# Side-chain replacements in a minibinder for phosphoribosylglycinamide formyltransferase

The target, phosphoribosylglycinamide formyltransferase from Acidobacteriota: MPVEKTILKNLRRICLALPGATETLTWGHPTFQVAGKTFSVLEVYKGELGVCMKVEKELQDIFLEDSRFFRTPYIGKHGWVTLRVYAACLDWKEIAQLIRGSYRLVRPEKLPVPKARRIVR

The 90-residue starting binder: MLKLEDLFGMVIARAGKNIVLIYPEGDDPDDVVAGLVRRESDNRFTALLITEDGKFRLSDYEIVNGEVKETSREISREEFRRLVKEWLKQ

Folding the sequences together gives this model.
Amino acid sequence: MPVEKTILKNLRRICLALPGATETLTWGHPTFQVAGKTFSVLEVYKGELGVCMKVEKELQDIFLEDSRFFRTPYIGKHGWVTLRVYAACLDWKEIAQLIRGSYRLVRPEKLPVPKARRIVR
Amino acid sequence: MLKLEDLFGMVIARAGKNIVLIYPEGDDPDDVVAGLVRRESDNRFTALLITEDGKFRLSDYEIVNGEVKETSREISREEFRRLVKEWLKQ
Repeated sequence: MPVEKTILKNLRRICLALPGATETLTWGHPTFQVAGKTFSVLEVYKGELGVCMKVEKELQDIFLEDSRFFRTPYIGKHGWVTLRVYAACLDWKEIAQLIRGSYRLVRPEKLPVPKARRIVR
Repeated sequence: MLKLEDLFGMVIARAGKNIVLIYPEGDDPDDVVAGLVRRESDNRFTALLITEDGKFRLSDYEIVNGEVKETSREISREEFRRLVKEWLKQ
């Protein structure tokens, strides 16, 4: 589907720019990892396409008040939420910040904290 | 008029009219990585902030004649979680 390909293209741009990030497949879903630990997944759950991301557990309930998000099944207790990609207009600046936040929570402490303020070119 | 985006970067989500979730863009001088901001009045805000080192902060902001006045203190994770729950019920 053109929409799913566009979403994946944008996710790759954001995720693979992060230090040490790699892409793999988990049950056929594009999965982005750092040091073998997942920080984002593009998956379909019960027919709904979503972007899974980890957020601070202390702030998770705020996301869940927003209808664009739902608690990620099985791993939601570890701070995971899923953004519904078809629910509203996508804001790629927002998604990039959320992914950087997820990466920061997952990455080994030795890797640098990603910064978003500069886009060369 | 000063907006929360000018102080903290991008607003990610809203919980009612007075509470926003922030994830600052770029380099924040105080190393804030995430937070919850509640508007108390036209010129006063309270923020529950998480810093890069994993600590939690409660800040009060007052804007007078374009000047931002900030009072802050570190709080425990337990107090942070309690305040978040309290804010969601308002």

The site combined hydrophobic target residues (L59, I62, F63, L98) with polar and charged ones (E56, E58, D61, E94, Q97, R104). The binder faced it with several β-strands and its second helix. All structures here, and all gains, losses and neutral results, were computed rather than measured.

Each variant was compared with the parent sequence, the best design up to that point. Replacements always refer to the binder.

## Variant 1: G26E

Loop residue G26 had no consistent target contact. Replacing it with glutamate gave a predicted gain, and the variant became the parent sequence. E26 brushed target A116 and R117, while binder I12 gained contact with target F63 and binder Y23 with target Q97. An acid plausibly suited this arginine-rich end of the target.

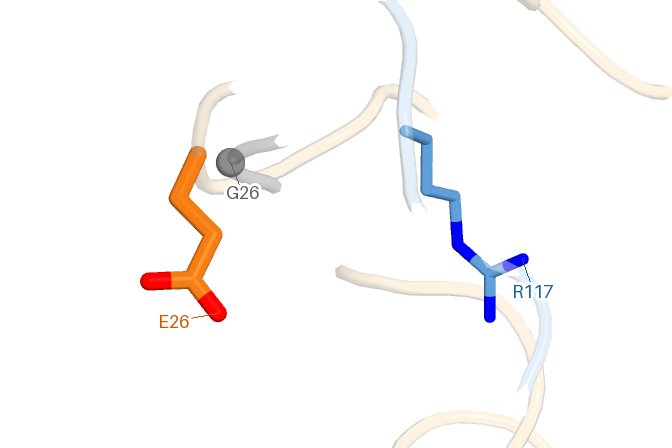
G26E near target R117, with the old side chain gray, the new one orange and target residues blue. These views use one predicted model apiece and draw its polar contacts as dashes; only those that persist from model to model count as bonds in the text.

## Variant 2: P24D

P24, in strand 2, lay against target R117 and hydrogen-bonded through its backbone to Q97. Aspartate produced a large predicted loss and was discarded. D24 held neither contact, and neighboring Y23 lost packing against target E56 and Q97. The rigid proline may have positioned this stretch of backbone.

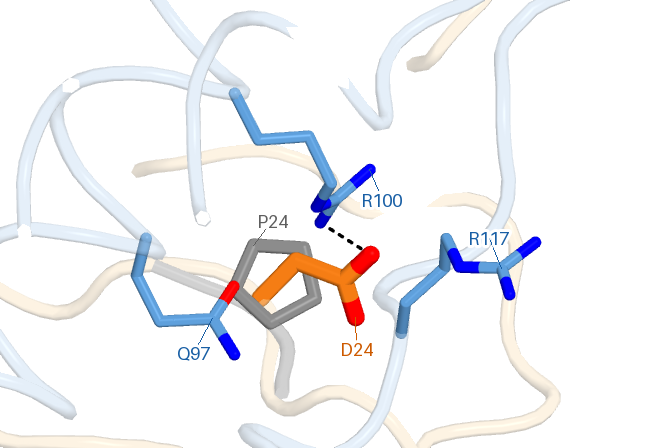
P24D with target Q97, R100 and R117.

## Variant 3: A13I, E25Y, P29E

A13, in strand 1, contacted target F63. In the following loop region, E25 grazed target Q97 and P29 rested against R118. The variant outperformed the parent sequence in silico, and all three replacements were kept.

I13 reached target I62, F63, D66 and F69, Y25 skimmed K115 through R117, and E29 made no lasting contact. Better filling of a hydrophobic patch by isoleucine was a plausible explanation, although the replacements were tested together.

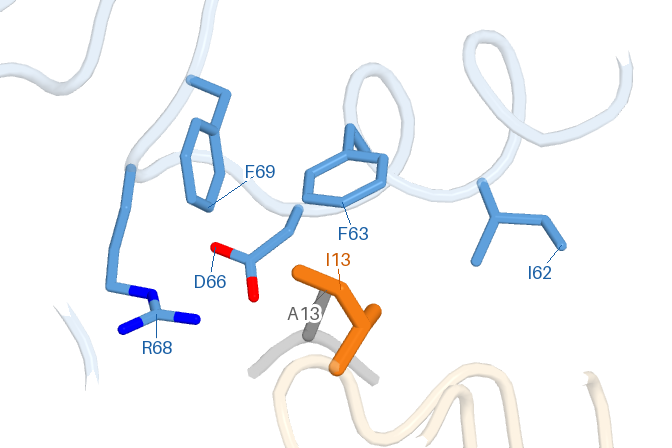
A13I with target I62, F63, D66, R68 and F69.

## Variant 4: Y25E

This replacement reversed E25Y, removing a ring that lightly touched target K115, A116 and R117. The predicted effect was neutral, so tyrosine stayed. E25 again only grazed target Q97. The previous gain therefore probably came from A13I, P29E or both.

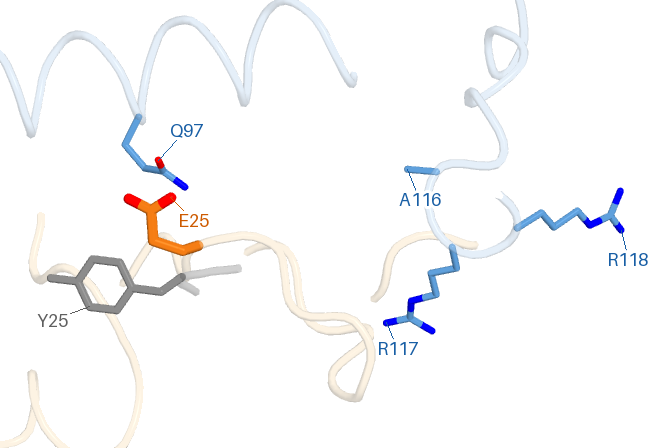
Y25E with target Q97, A116, R117 and R118.

## Variant 5: G9N, V11I, I12R

Loop residue G9 had no regular target partner. In strand 1, V11 brushed target E94, while I12 contacted F63, E94 and L98 and made a backbone hydrogen bond to R68. The combination gave a predicted loss and was set aside.

N9 found no partner either. I11 settled against target E94, Q97 and L98, but R12 only skimmed R68 and E94, and binder M10 lost its packing against target K93, E94 and Q97. The new contacts may not have repaid those surrendered.

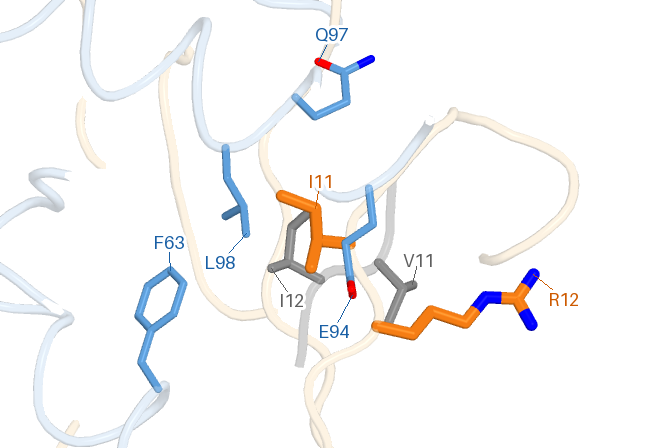
I12R and V11I with target F63, E94, Q97 and L98.

## Variant 6: V11I, I12R, L36A

The same strand 1 replacements were next combined with shortening L36, a strand 3 residue resting on target I62. This variant outperformed the parent sequence in silico and succeeded it.

I11 took over target K93, E94 and Q97 from binder M10, while R12 and A36 touched the target only lightly. Binder I13 gained target L98, Y23 gained a backbone hydrogen bond to Q97, and Y25 packed against that same glutamine. The smaller residue at 36 may have let the sheet settle differently, but the contrast with variant 5 could also have reflected the absence of G9N.

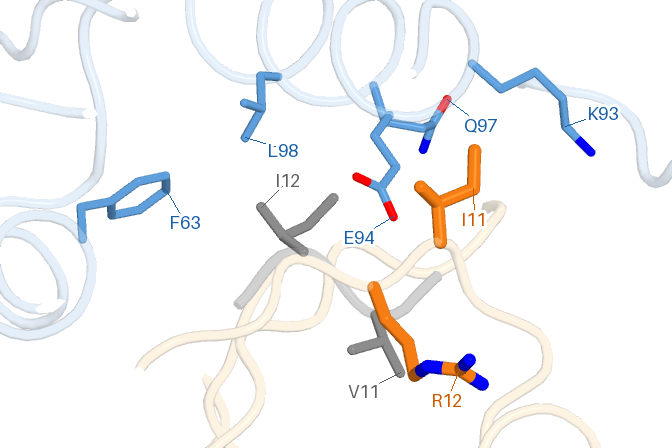
I12R and V11I with target F63, K93, E94, Q97 and L98.

## Variant 7: L88Y

L88, in helix 2, lay against target D61, I62 and E65. Tyrosine caused a large predicted loss and was rejected. Y88 hydrogen-bonded to target D61 and still contacted E65, but lost I62; binder Y25 also lost its packing against target Q97. The new polar bond apparently could not make up for leucine's fit.

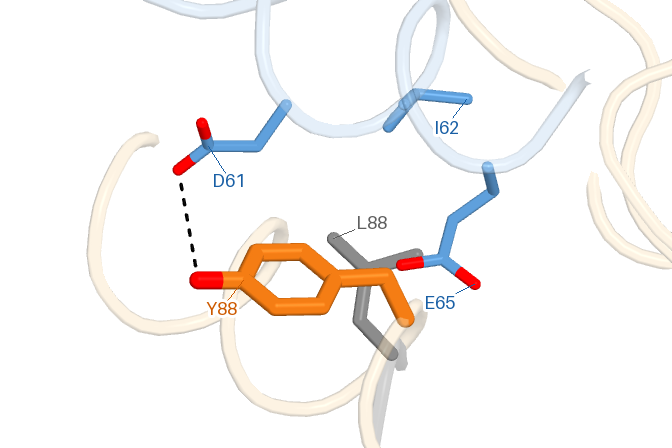
L88Y with target D61, I62 and E65.

## Variant 8: Y23D, R81K, L88F

Y23, in strand 2, contacted target E56, F63 and L98, with a hydrogen bond to E56 and a backbone bond to Q97. In helix 2, R81 brushed target E58, and L88 spanned D61, I62 and E65. The variant underperformed badly in silico and was dropped.

The binder shifted, leaving D23 only grazing target Q97. K81 lay against target E58, and F88 kept I62 and E65. Trading an aromatic ring for a short acid beside hydrophobic residues probably hurt, though L88F may have contributed.

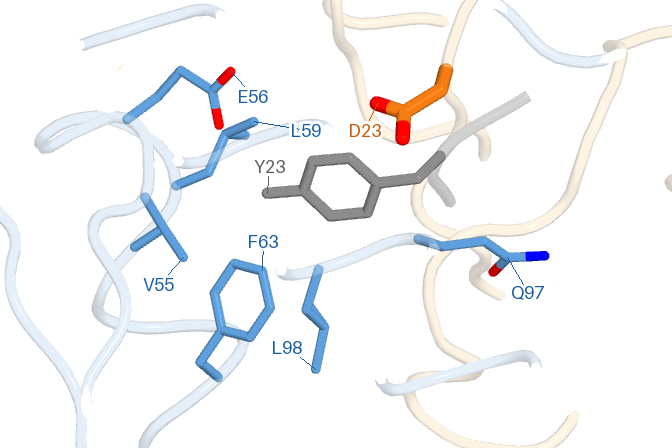
Y23D with target E56, L59, F63, Q97 and L98.

## Variant 9: I11A, I13T, G35A

I11 contacted target K93, E94 and Q97, I13 covered F63, F69, E94 and L98, and G35, in strand 3, skimmed L59. A predicted loss followed, leaving the parent sequence unchanged. A11 and T13 retained only glancing contacts, while A35 touched the target much as glycine had. Reduced hydrophobic bulk on strand 1 was the likeliest cause.

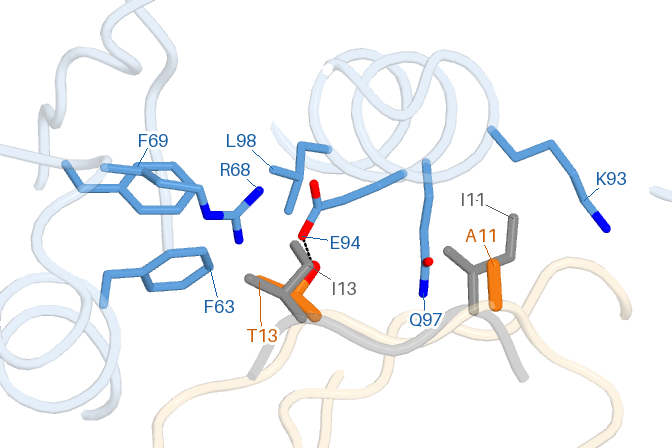
I13T and I11A with target F63, F69, K93, E94, Q97 and L98.

## Variant 10: Y25P, D28E, F56H

Y25 now rested against target Q97, A116 and R118, and loop residue D28 brushed K115. Binder F56, in strand 5, contacted target E58. The variant performed about as well as the parent sequence in silico and was not adopted.

P25 only grazed target Q97, E28 grazed R117, and binder Y23 lost its backbone bond to target Q97. H56 hydrogen-bonded to target E58, perhaps offsetting those losses.

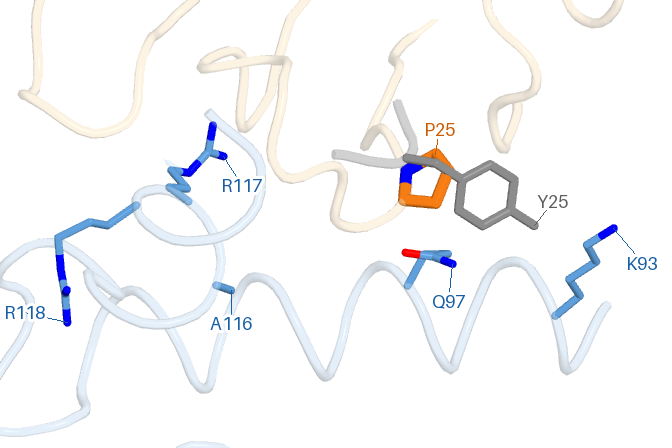
Y25P with target Q97, A116, R117 and R118.

## Variant 11: R12K, I19R, A34I

All three original strand residues made light contacts: R12 with target E94, I19 with I62, and A34 with E56 and L59. No clear predicted change resulted, and the parent sequence stood.

K12 made backbone hydrogen bonds to target R68 and E94, R19 formed a salt bridge with E65, and I34 reached E56, L59 and F63. However, binder Y23 lost its hydrogen bonds and its contact with target F63. I34 may have competed with the tyrosine for the same surface.

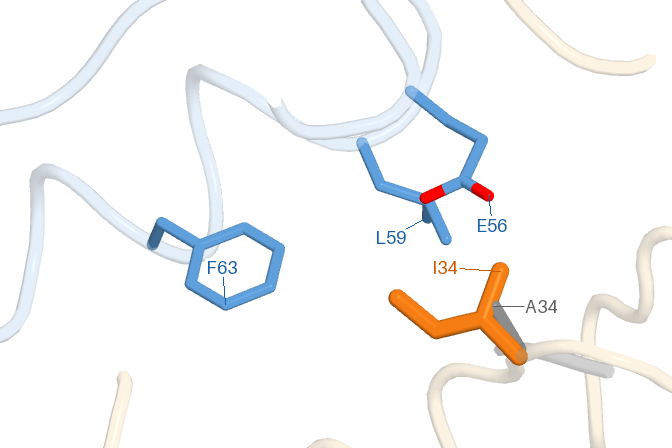
A34I with target E56, L59 and F63.

## Variant 12: E26R, A34G, L88W

In the parent sequence, E26 formed a salt bridge with target R104, A34 skimmed E56 and L59, and L88 contacted D61, I62 and E65. The predicted loss was large, and nothing was carried forward.

The binder moved, and Y23 lost its hydrogen bonds. R26 lay against target V120, G34 grazed L59, and W88 kept I62 and E65. Charge reversal near target R104 and a bulky ring at binder position 88 were both plausible causes.

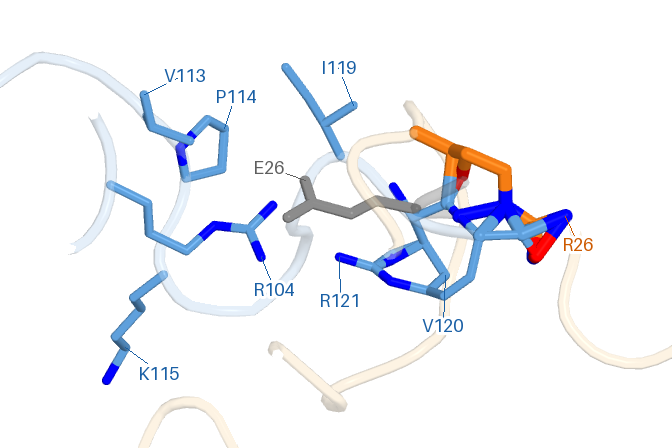
E26R with target R104, K115, V120 and R121.

## Variant 13: A15L, Y23D, L88V

Loop residue A15 contacted target I62, Y23 bridged E56, F63, Q97 and L98, and L88 lay along D61, I62 and E65. This variant underperformed severely in silico and was discarded.

In a shifted pose, L15 reached target I62, F63 and D66, and V88 kept leucine's partners. D23 left the tyrosine's site for target A116 and a salt bridge with R100. As in variant 8, losing the ring was a likely cause, but position 88 had changed too.

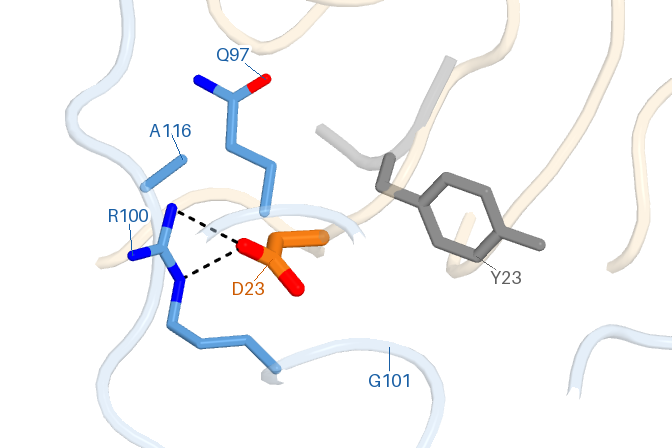
Y23D with target Q97, R100, G101 and A116, showing the old binder laid onto the new pose.

## Variant 14: I11L, Y25V, G35A

I11 contacted target K93, E94 and Q97, Y25 contacted Q97, A116 and R118, and G35 brushed L59. The result was a predicted loss, so the parent sequence remained. L11 lost target K93, V25 made only light contacts, and A35 had no stable partner. Binder Y23 also lost its backbone bond to target Q97. Several small deficits may have added up.

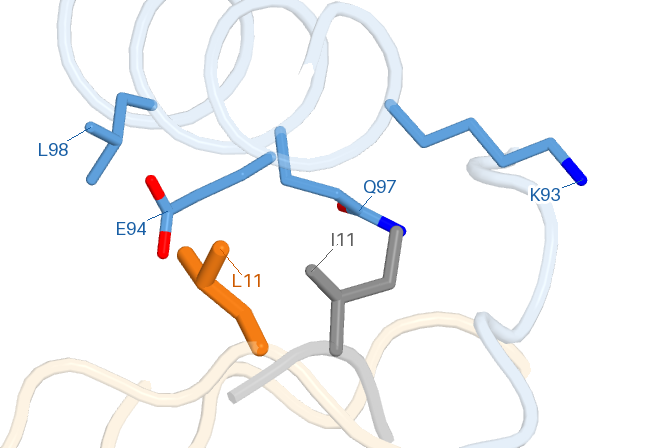
I11L with target K93, E94, Q97 and L98.

## Variant 15: A15G, Y25V, F56V

These replacements shortened A15, which rested on target I62, Y25, which lay against Q97, A116 and R118, and binder F56, which met target E58. The variant underperformed in silico and was not kept. G15 and V56 lost steady contact, while V25 formed a backbone-to-backbone hydrogen bond with target A116. That bond apparently did not compensate for the lost packing.

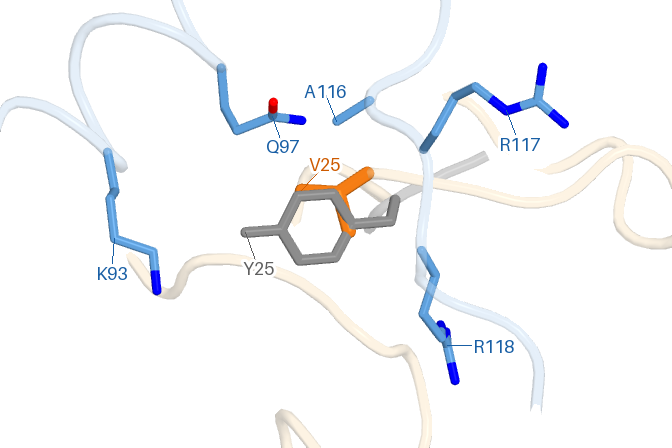
Y25V with target Q97, A116, R117 and R118.

## Variant 16: R14H, G35P, L88R

R14, in strand 1, brushed target D66, G35 brushed L59, and L88 contacted D61, I62 and E65. A large predicted loss ruled the variant out. No reliable binding arrangement emerged, so contacts could not explain the result. Proline may have disrupted strand 3, or arginine may have fitted poorly beside target I62.

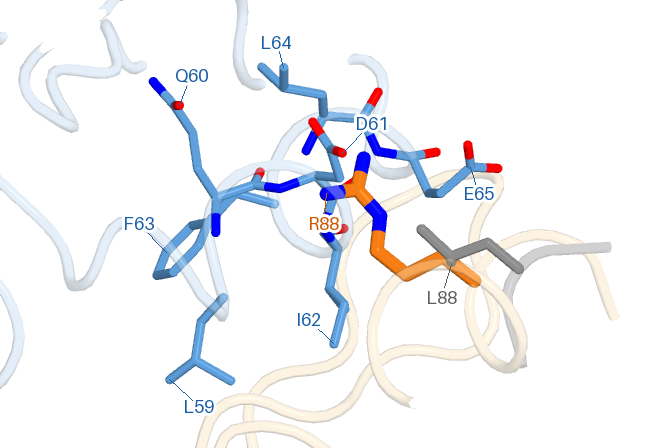
L88R with target D61, I62 and E65, showing the variant laid onto the earlier design's pose.

## Variant 17: D28E, V33I, F56Y

D28 grazed target K115, V33 in strand 3 contacted R104, and binder F56 lay against target E58. The predicted effect was negligible, and the parent sequence was retained. E28 had no consistent partner, I33 still met target R104, and Y56 added a hydrogen bond to E58. These conservative replacements seemed to preserve the existing fit.

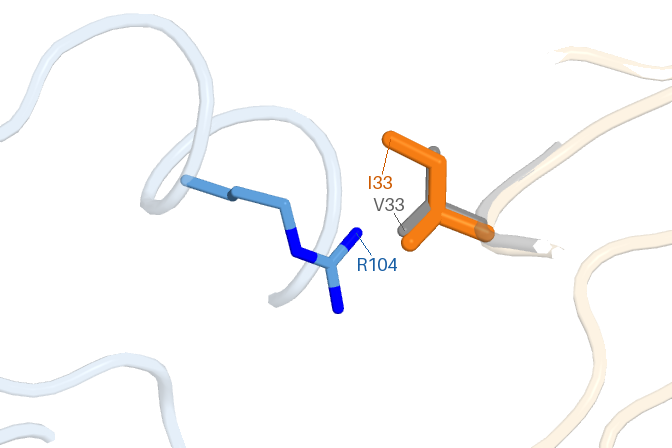
V33I with target R104.

## The resulting design

Variant 6 was the best design overall, carrying V11I, I12R, A13I, E25Y, G26E, P29E and L36A. It had a confidently modelled interface and far outperformed the starting binder in silico.

Its sequence: MLKLEDLFGMIRIRAGKNIVLIYPYEDDEDDVVAGAVRRESDNRFTALLITEDGKFRLSDYEIVNGEVKETSREISREEFRRLVKEWLKQ

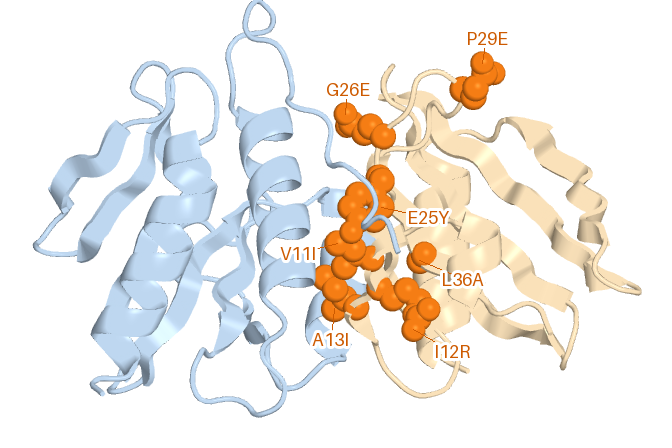
The final complex, with the target pale blue, the binder pale orange and side chains differing from the start as orange spheres.

## What the predictions favored

The predictions favored hydrophobic coverage of target L59, I62, F63, F69 and L98, supplied by binder I13, L21, Y23, I50, F80, V84 and L88; of these, L21, I50, F80 and V84 were never varied. Isoleucine suited binder position 11, against target K93, E94 and Q97. Tyrosine at 23 combined packing with hydrogen bonds, and proline was preferred to aspartate at 24. Every variant replacing L88 lost heavily, although only L88Y was tested alone.

Around this core, binder E26 paired with target R104, and binder R77 with target E58. Positions 25 and 28 appeared more tolerant, and rings of several kinds were accommodated at binder position 56. The predictions argued against trimming the strand 1 isoleucines, placing aspartate at 23 or 24, or giving up established packing for a new hydrogen bond or salt bridge.